Q: A tyrosine on a helix of the target, the peroxisomal coenzyme A diphosphatase NUDT7 from Strongyloididae, lies against the aromatic rings of a nanobody. What does this site want from a binder?

The target is: MEDYEKDKQFLDMSFKPYLVNEKKTNLVNLKKVNASKAASILILLQYKDGDWHVLLTVRSVHLRRHPGEVAFPGGMVDKEDLNDPVKTALREGIEEIGLEINKIDIIGQLPWVRTRYNIIIHPIIGIIKENLILRLNKDEVSQYFTCPLSIFLKNDIYTTFNFNNFQFHSFQYKEYNIYGITAWILIKIAMIIYNKKPQFNLIKF

The starting nanobody is: EVQLVESGGGLVQAGGSLRLSCVASGIDFGGSYLAWYRQPPGNERDWVATIEGDSTRYADSVKGRFTVSRDNAKNTLYLQMNSLEPEDTATYYCWDWYDFIWGQGTLVTVSS

In silico complex, binder last:
Amino acid sequence: MEDYEKDKQFLDMSFKPYLVNEKKTNLVNLKKVNASKAASILILLQYKDGDWHVLLTVRSVHLRRHPGEVAFPGGMVDKEDLNDPVKTALREGIEEIGLEINKIDIIGQLPWVRTRYNIIIHPIIGIIKENLILRLNKDEVSQYFTCPLSIFLKNDIYTTFNFNNFQFHSFQYKEYNIYGITAWILIKIAMIIYNKKPQFNLIKF
Amino acid sequence: EVQLVESGGGLVQAGGSLRLSCVASGIDFGGSYLAWYRQPPGNERDWVATIEGDSTRYADSVKGRFTVSRDNAKNTLYLQMNSLEPEDTATYYCWDWYDFIWGQGTLVTVSS
């Protein structure tokens, strides 16, 4: 309880310079940025075992897009979200992992990111205040895990690989290969929280 | 290496205008997510405006008064500030989200 308030204050302070302060919940205008679709992701953080941890999922192998890939909870914007990227992130968290939204607090929204498939992602930062009991939707998510955030600044499990003339960051954490846009976002989150540069060179996006 | 250099700050009377510039080197300016932030004296850095592609967004406190734009040929980001108020007094920074780089800042002082 005391530790939670200190942890939340730390995240509030750490992210404040980077948050987008939009009172209105308007999504980016896709036509103005020449993008095909918008999505939100939910970046859930918890301080435990002496380090910050992030909650990640493994996508179901039966999905059309990115089967078996490590990802944040999240998904595409739907009409019911009322153009609120936070609502999108929370709805997808409930649907995918049975998220109990009363057990997290929202820190804020980071600048959106354009993927190589011309999809706009709205990253939503949250903090876990009570241990979660998750219920996976096995049609969408096969597993979840947490991992130390600090590993995304270190080079001991880091590599790069090339695919279709693109180079990607990649991290091998236990049996999980974390790469691509997910890895790229995790590196930025770690840089913010630890106020450090990574031990490797950033790949230009 | 990426560098961002702000200029155009100074002292201006309330109701006046200033145009800030941020010259970038070492980035693909057309593909960048660029923003202006400001740090009022004694306060934390706050978001002001963002441009990516042709899309612009503004903090509520500056909507209708400030305009962000860019000139890709000159690798320059602009912030046109009109109808300035004393509350706009701050050091203004430009920022590149993708390269995670801040400029050194340029001071704007709005006298009443």

A: That residue is the target's Tyr18, met by the binder's Trp95, Phe100 and Trp102. Numbering is sequential along each chain, not by an antibody scheme. All structures and binding outcomes here are computed, not measured.

Q: How does binding shift if the binder takes tryptophan 97 to threonine and phenylalanine 100 to isoleucine?

A: It is predicted to shift downward, so the starting design stays. In CDR3, Trp97 rests on the target's Leu110, Pro111, Val113 and Lys188, and Phe100 on its Tyr18, Lys188, Met191 and Ile192. Smaller side chains probably cover this greasy surface poorly, but the variant cannot be placed reliably.

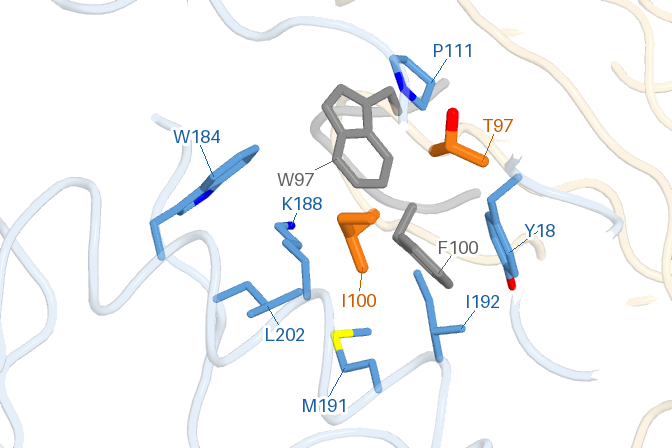
Tryptophan 97 to threonine and phenylalanine 100 to isoleucine, old side chains gray and new orange, with target residues including Tyr18, Pro111 and Lys188 in blue. The close-ups each come from a single predicted structure, whose polar contacts are dashed; the description keeps to bonds found in a majority of the models.

Q: Do aspartate 54 to serine and tyrosine 98 to tryptophan leave the target held more firmly?

A: No, less firmly in the prediction, and neither is kept. Asp54 in CDR2 touches the target's Lys32, while Tyr98 in CDR3 contacts its Val113 and hydrogen-bonds to its Arg114 backbone. Without a trustworthy structure for the variant, the cause stays open.

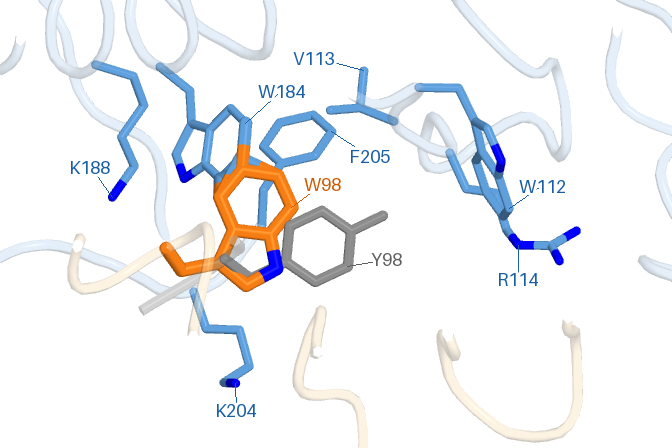
Tyrosine 98 to tryptophan, near the target's Val113, Arg114 and Lys188.

Q: Suppose I claim that glutamate 52 to glutamine with phenylalanine 100 to tryptophan makes a better binder. Do you agree?

A: I agree: it is predicted to bind better and becomes the best design so far. Trp100 keeps the phenylalanine's partners and reaches the target's Leu202, plausibly filling more of the hydrophobic patch. In CDR2, Glu52 leans on the target's Trp112, which Gln52 only grazes. The binder also shifts, its Tyr33 and Arg57 gaining hydrogen bonds to the target's backbone, so neither swap earns sole credit.

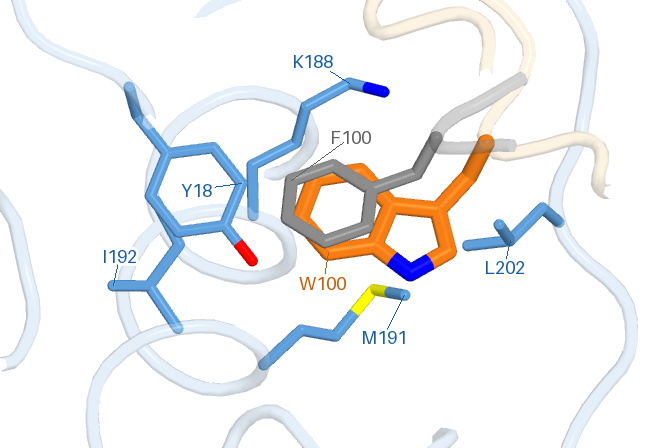
Phenylalanine 100 to tryptophan, among the target's Tyr18, Met191, Ile192 and Leu202.

Q: Is glycine 31 to leucine with arginine 57 to serine a downgrade?

A: No, a predicted upgrade, and both carry forward. In CDR1, Gly31 scarcely reaches the target's Trp112, whereas Leu31 settles against its Val33 and Arg114. In CDR2, Ser57 gives up the arginine's salt bridge to the target's Glu22 and hydrogen bonds to its backbone. The new nonpolar contact may outweigh those losses, or removing the arginine may let the binder sit better.

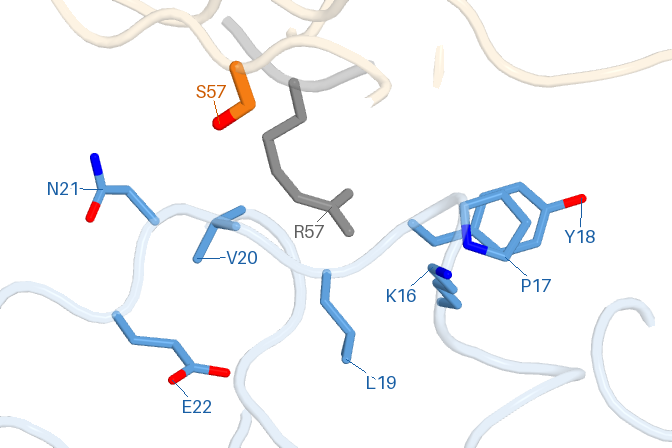
Arginine 57 to serine, beside the target's stretch from Lys16 to Glu22.

Q: So if I introduce tryptophan 100 to leucine, does binding go down?

A: Yes, predicted binding drops sharply, so Trp100 stays. Leucine touches the same target residues, but the binder moves, losing contact between its Val2 and Gly26 and the target's Lys204, and between its Leu31 and the target's Val33. The broad ring seems to set how the whole nanobody sits.

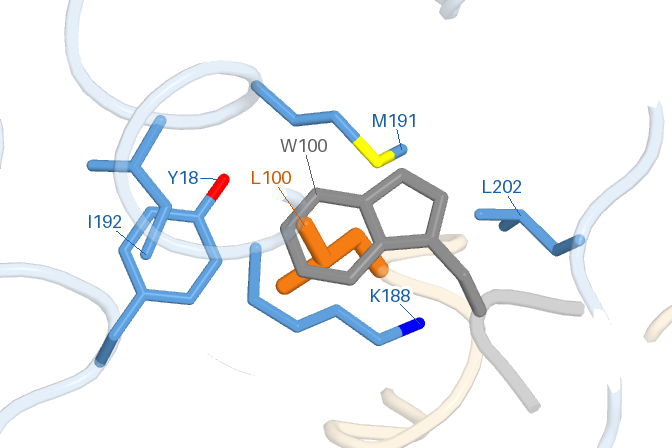
Tryptophan 100 to leucine, with the target's Tyr18, Lys188, Met191 and Ile192.

Q: Is leucine 31 to glutamine with aspartate 99 to asparagine a gain or a loss?

A: Seemingly neither in the prediction, and the pair is set aside. Gln31 trades nonpolar contact for a hydrogen bond to the target's Arg114, perhaps an even exchange. In CDR3, Asn99 bonds to the target's Phe205 backbone just as the aspartate does.

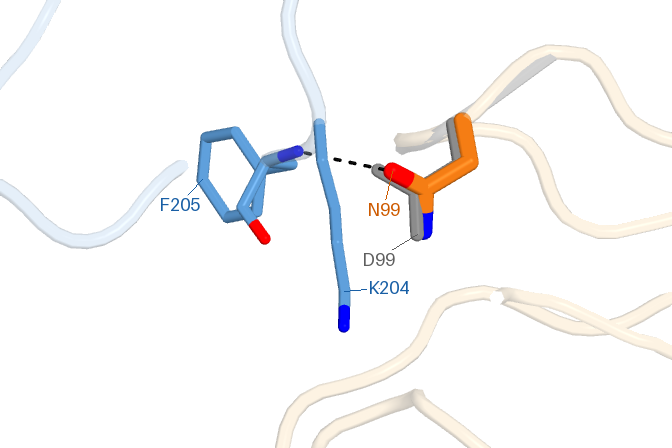
Aspartate 99 to asparagine, by the target's Lys204 and Phe205.

Q: Which way does binding move, if at all, with serine 55 to histidine and tyrosine 98 to methionine?

A: Computed binding hardly moves, so neither is adopted. Ser55 in CDR2 has no stable partner here, while His55 meets the target's Thr25. Met98 loses the tyrosine's hydrogen bond to the target's Trp112 backbone but keeps its other partners and adds the target's Trp184, which may compensate.

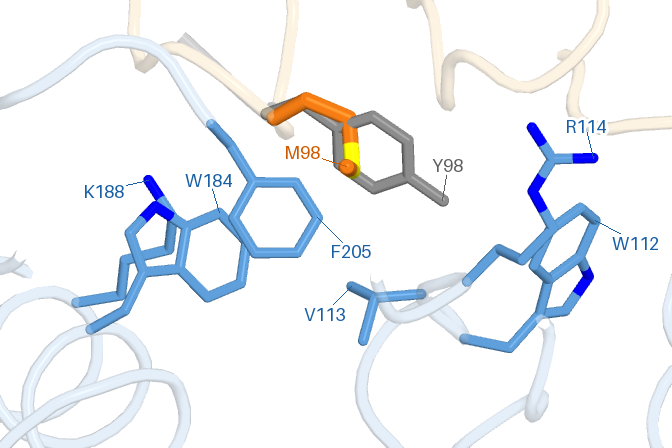
Tyrosine 98 to methionine, near the target's Val113, Trp184 and Phe205.

Q: Does tryptophan 95 to isoleucine give a firmer hold than the best design so far?

A: No, the modelled hold is looser, and Trp95 remains. This CDR3 ring lies against the target's Tyr18, which isoleucine appears too short to reach. The binder's Tyr37 gains a hydrogen bond to that tyrosine, but other contacts slip.

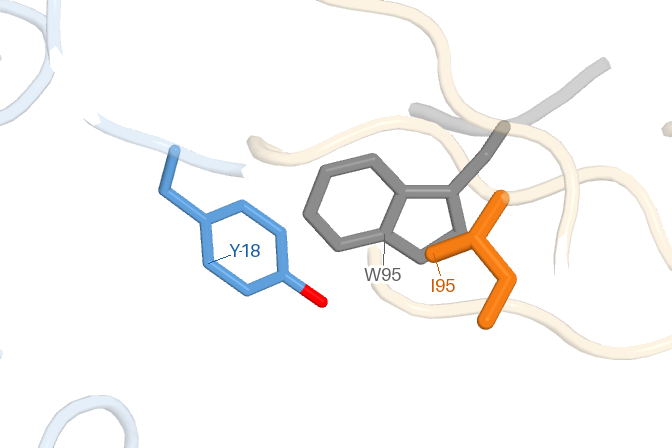
Tryptophan 95 to isoleucine, next to the target's Tyr18.

Q: Should tyrosine 33 to alanine count as a downgrade?

A: No, it is a large predicted upgrade and becomes the best design so far. Either side chain at this CDR1 position touches the target's Pro111. With alanine, though, the binder's Trp47 and Thr50 hydrogen-bond to the target's Pro17 backbone, and Trp47 meets the target's Lys16. Some contacts elsewhere go, but removing the ring probably lets this face nestle closer to the helix.

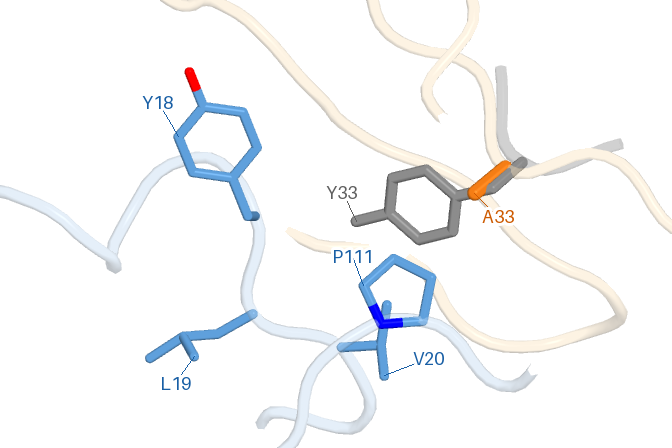
Tyrosine 33 to alanine, with the target's Tyr18, Val20 and Pro111.

Q: If I add serine 57 to glutamine and tyrosine 58 to phenylalanine, does binding fall?

A: No, it is expected to hold steady, and neither is kept. Ser57 now bonds to the target's Leu19 backbone and touches its Glu22, while Gln57 finds the target's Val20 instead. Neighbouring Tyr58 only brushes that glutamate, so there is probably little to lose when Phe58 makes no lasting contact.

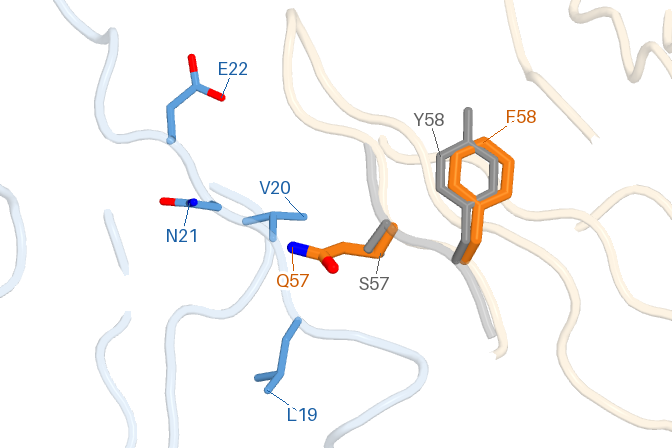
Serine 57 to glutamine and tyrosine 58 to phenylalanine, along the target's Leu19 to Glu22.

Q: Would you call threonine 50 to leucine with tryptophan 95 to valine a gain or a loss?

A: A heavy predicted loss, so both are dropped. Leu50 in CDR2 touches the target's Val20 but has no hydroxyl for its Pro17 backbone. Val95 loses the target's Tyr18, as isoleucine does. Both swaps may contribute.

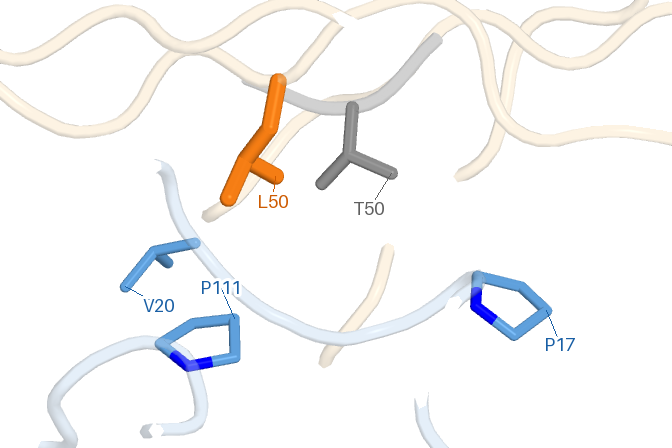
Threonine 50 to leucine, near the target's Pro17, Val20 and Pro111.

Q: How does binding respond to leucine 31 to isoleucine and aspartate 99 to proline?

A: It shifts downward in the model, and the pair is discarded. Ile31 keeps the target's Trp112 and Arg114 but misses its Val33. The binder's position 99 only skims the target either way, though proline could constrain CDR3 awkwardly.

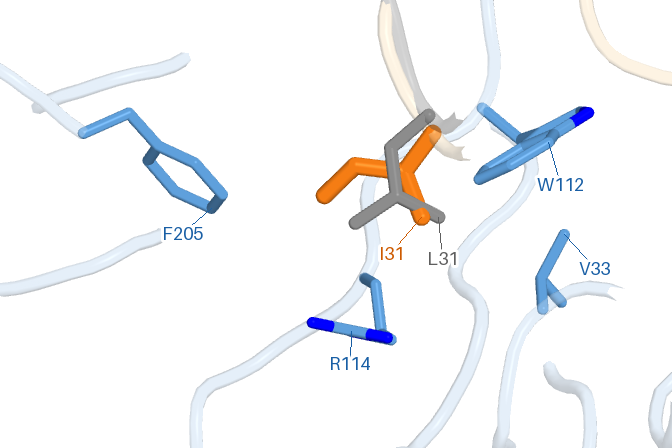
Leucine 31 to isoleucine, beside the target's Val33, Trp112 and Arg114.

Q: Is the target bound more firmly with tryptophan 97 to glutamine?

A: No, far less firmly by prediction, so Trp97 stays. It spans the target's Tyr18, Leu110, Pro111, Lys188 and Ile192, and its backbone hydrogen-bonds to that lysine. Glutamine retains only the tyrosine, suggesting that a slim polar chain cannot replace a wide hydrophobic ring here.

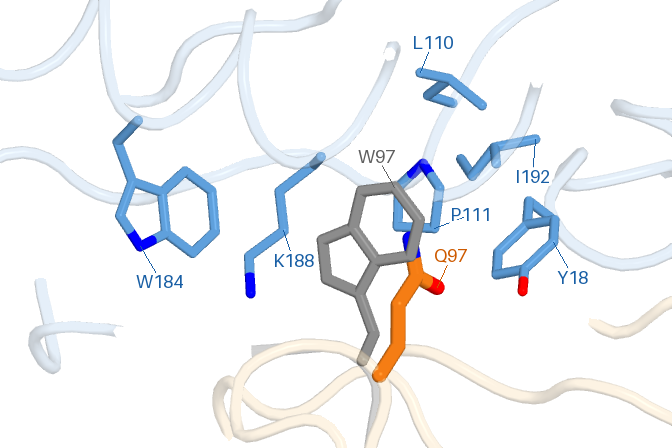
Tryptophan 97 to glutamine, among the target's Tyr18, Leu110, Pro111 and Ile192.

Q: Say I claim that alanine 33 to tryptophan with tryptophan 97 to phenylalanine binds better. Agree or disagree?

A: Disagree; it is predicted to bind far worse and is not kept. Phe97 holds only the target's Pro111 and Lys188. Trp33 still touches that proline, but the binder's Thr50 and Ser55 lose hydrogen bonds to the target's backbone. Crowding at 33 and underfilling at 97 are both plausible.

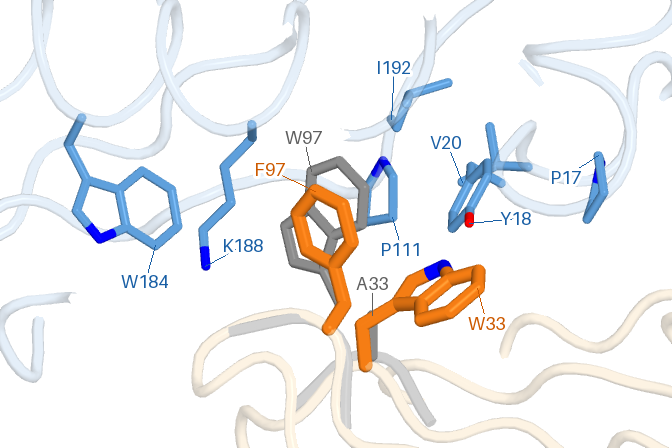
Alanine 33 to tryptophan and tryptophan 97 to phenylalanine, with the target's Pro17, Tyr18, Pro111 and Lys188.

Q: Is aspartate 28 to glutamate a step down?

A: No, the prediction is essentially a lateral move, and Asp28 stays. The longer CDR1 side chain turns a glancing contact with the target's Arg114 into a salt bridge. The contacts do not explain why this brings no gain.

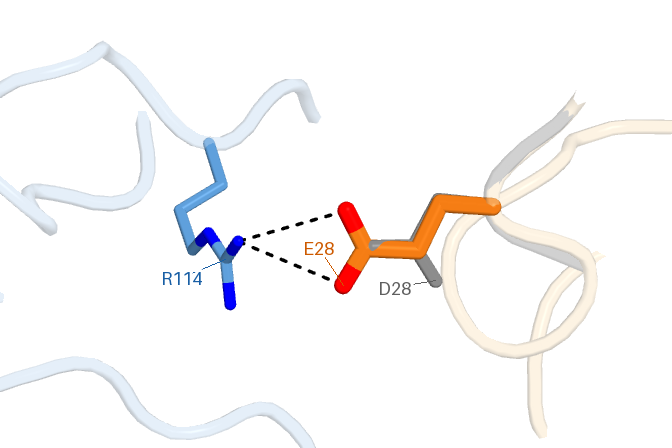
Aspartate 28 to glutamate, by the target's Arg114.

Q: And with serine 55 to valine, does binding go down?

A: Yes, modelled binding drops, so serine is retained. In the best design so far, Ser55 hydrogen-bonds to the backbone and side chain of the target's Asn21, while valine has no hydroxyl and finds no stable partner. Those bonds are absent from the design that receives His55, which may be why that swap is tolerated.

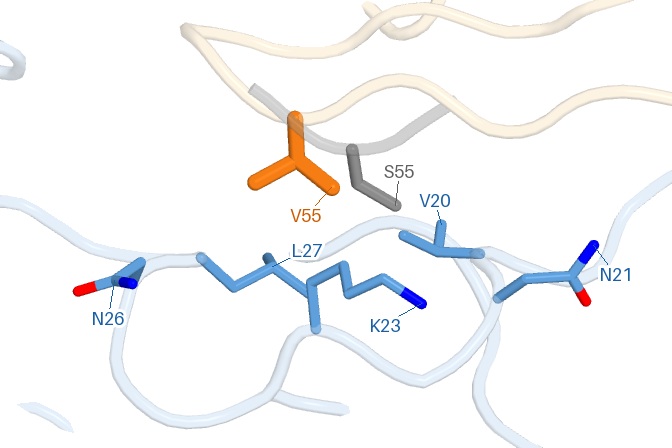
Serine 55 to valine, near the target's Val20, Asn21 and Lys23.

Q: Which design comes out best overall?

A: The one combining glycine 31 to leucine, tyrosine 33 to alanine, glutamate 52 to glutamine, arginine 57 to serine and phenylalanine 100 to tryptophan. It is predicted to bind far better than the start, with a confidently modelled interface.

Its sequence is: EVQLVESGGGLVQAGGSLRLSCVASGIDFGLSALAWYRQPPGNERDWVATIQGDSTSYADSVKGRFTVSRDNAKNTLYLQMNSLEPEDTATYYCWDWYDWIWGQGTLVTVSS

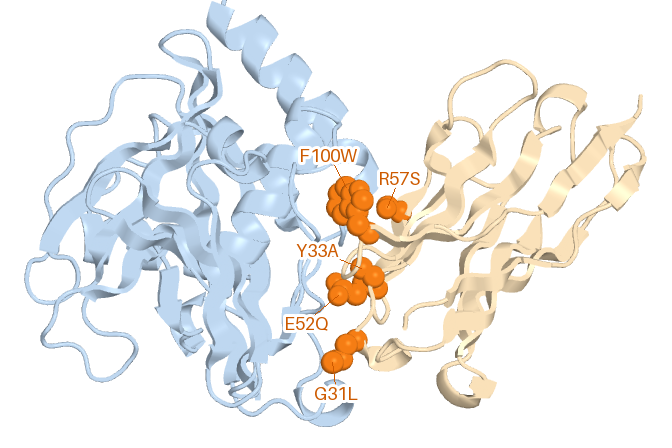
The final complex, target pale blue and binder pale orange, with side chains that differ from the start as orange spheres.

Q: So what does this target want from a binder?

A: The predictions favor tryptophans at binder positions 95, 97 and 100, gathered around the target's Tyr18 and the adjoining hydrophobic surface. They favor a small residue at 33, and hydroxyls at 50 and 55 to meet the target's Pro17 and Asn21. Leucine suits position 31, though glutamine also passes in a paired swap. Binder positions 28, 57, 58, 98 and 99 tolerate some changes, and an added salt bridge need not help. What the predictions discourage is shrinking the CDR3 tryptophans, putting bulk at 33, or replacing the hydroxyls at 50 and 55 with greasy side chains.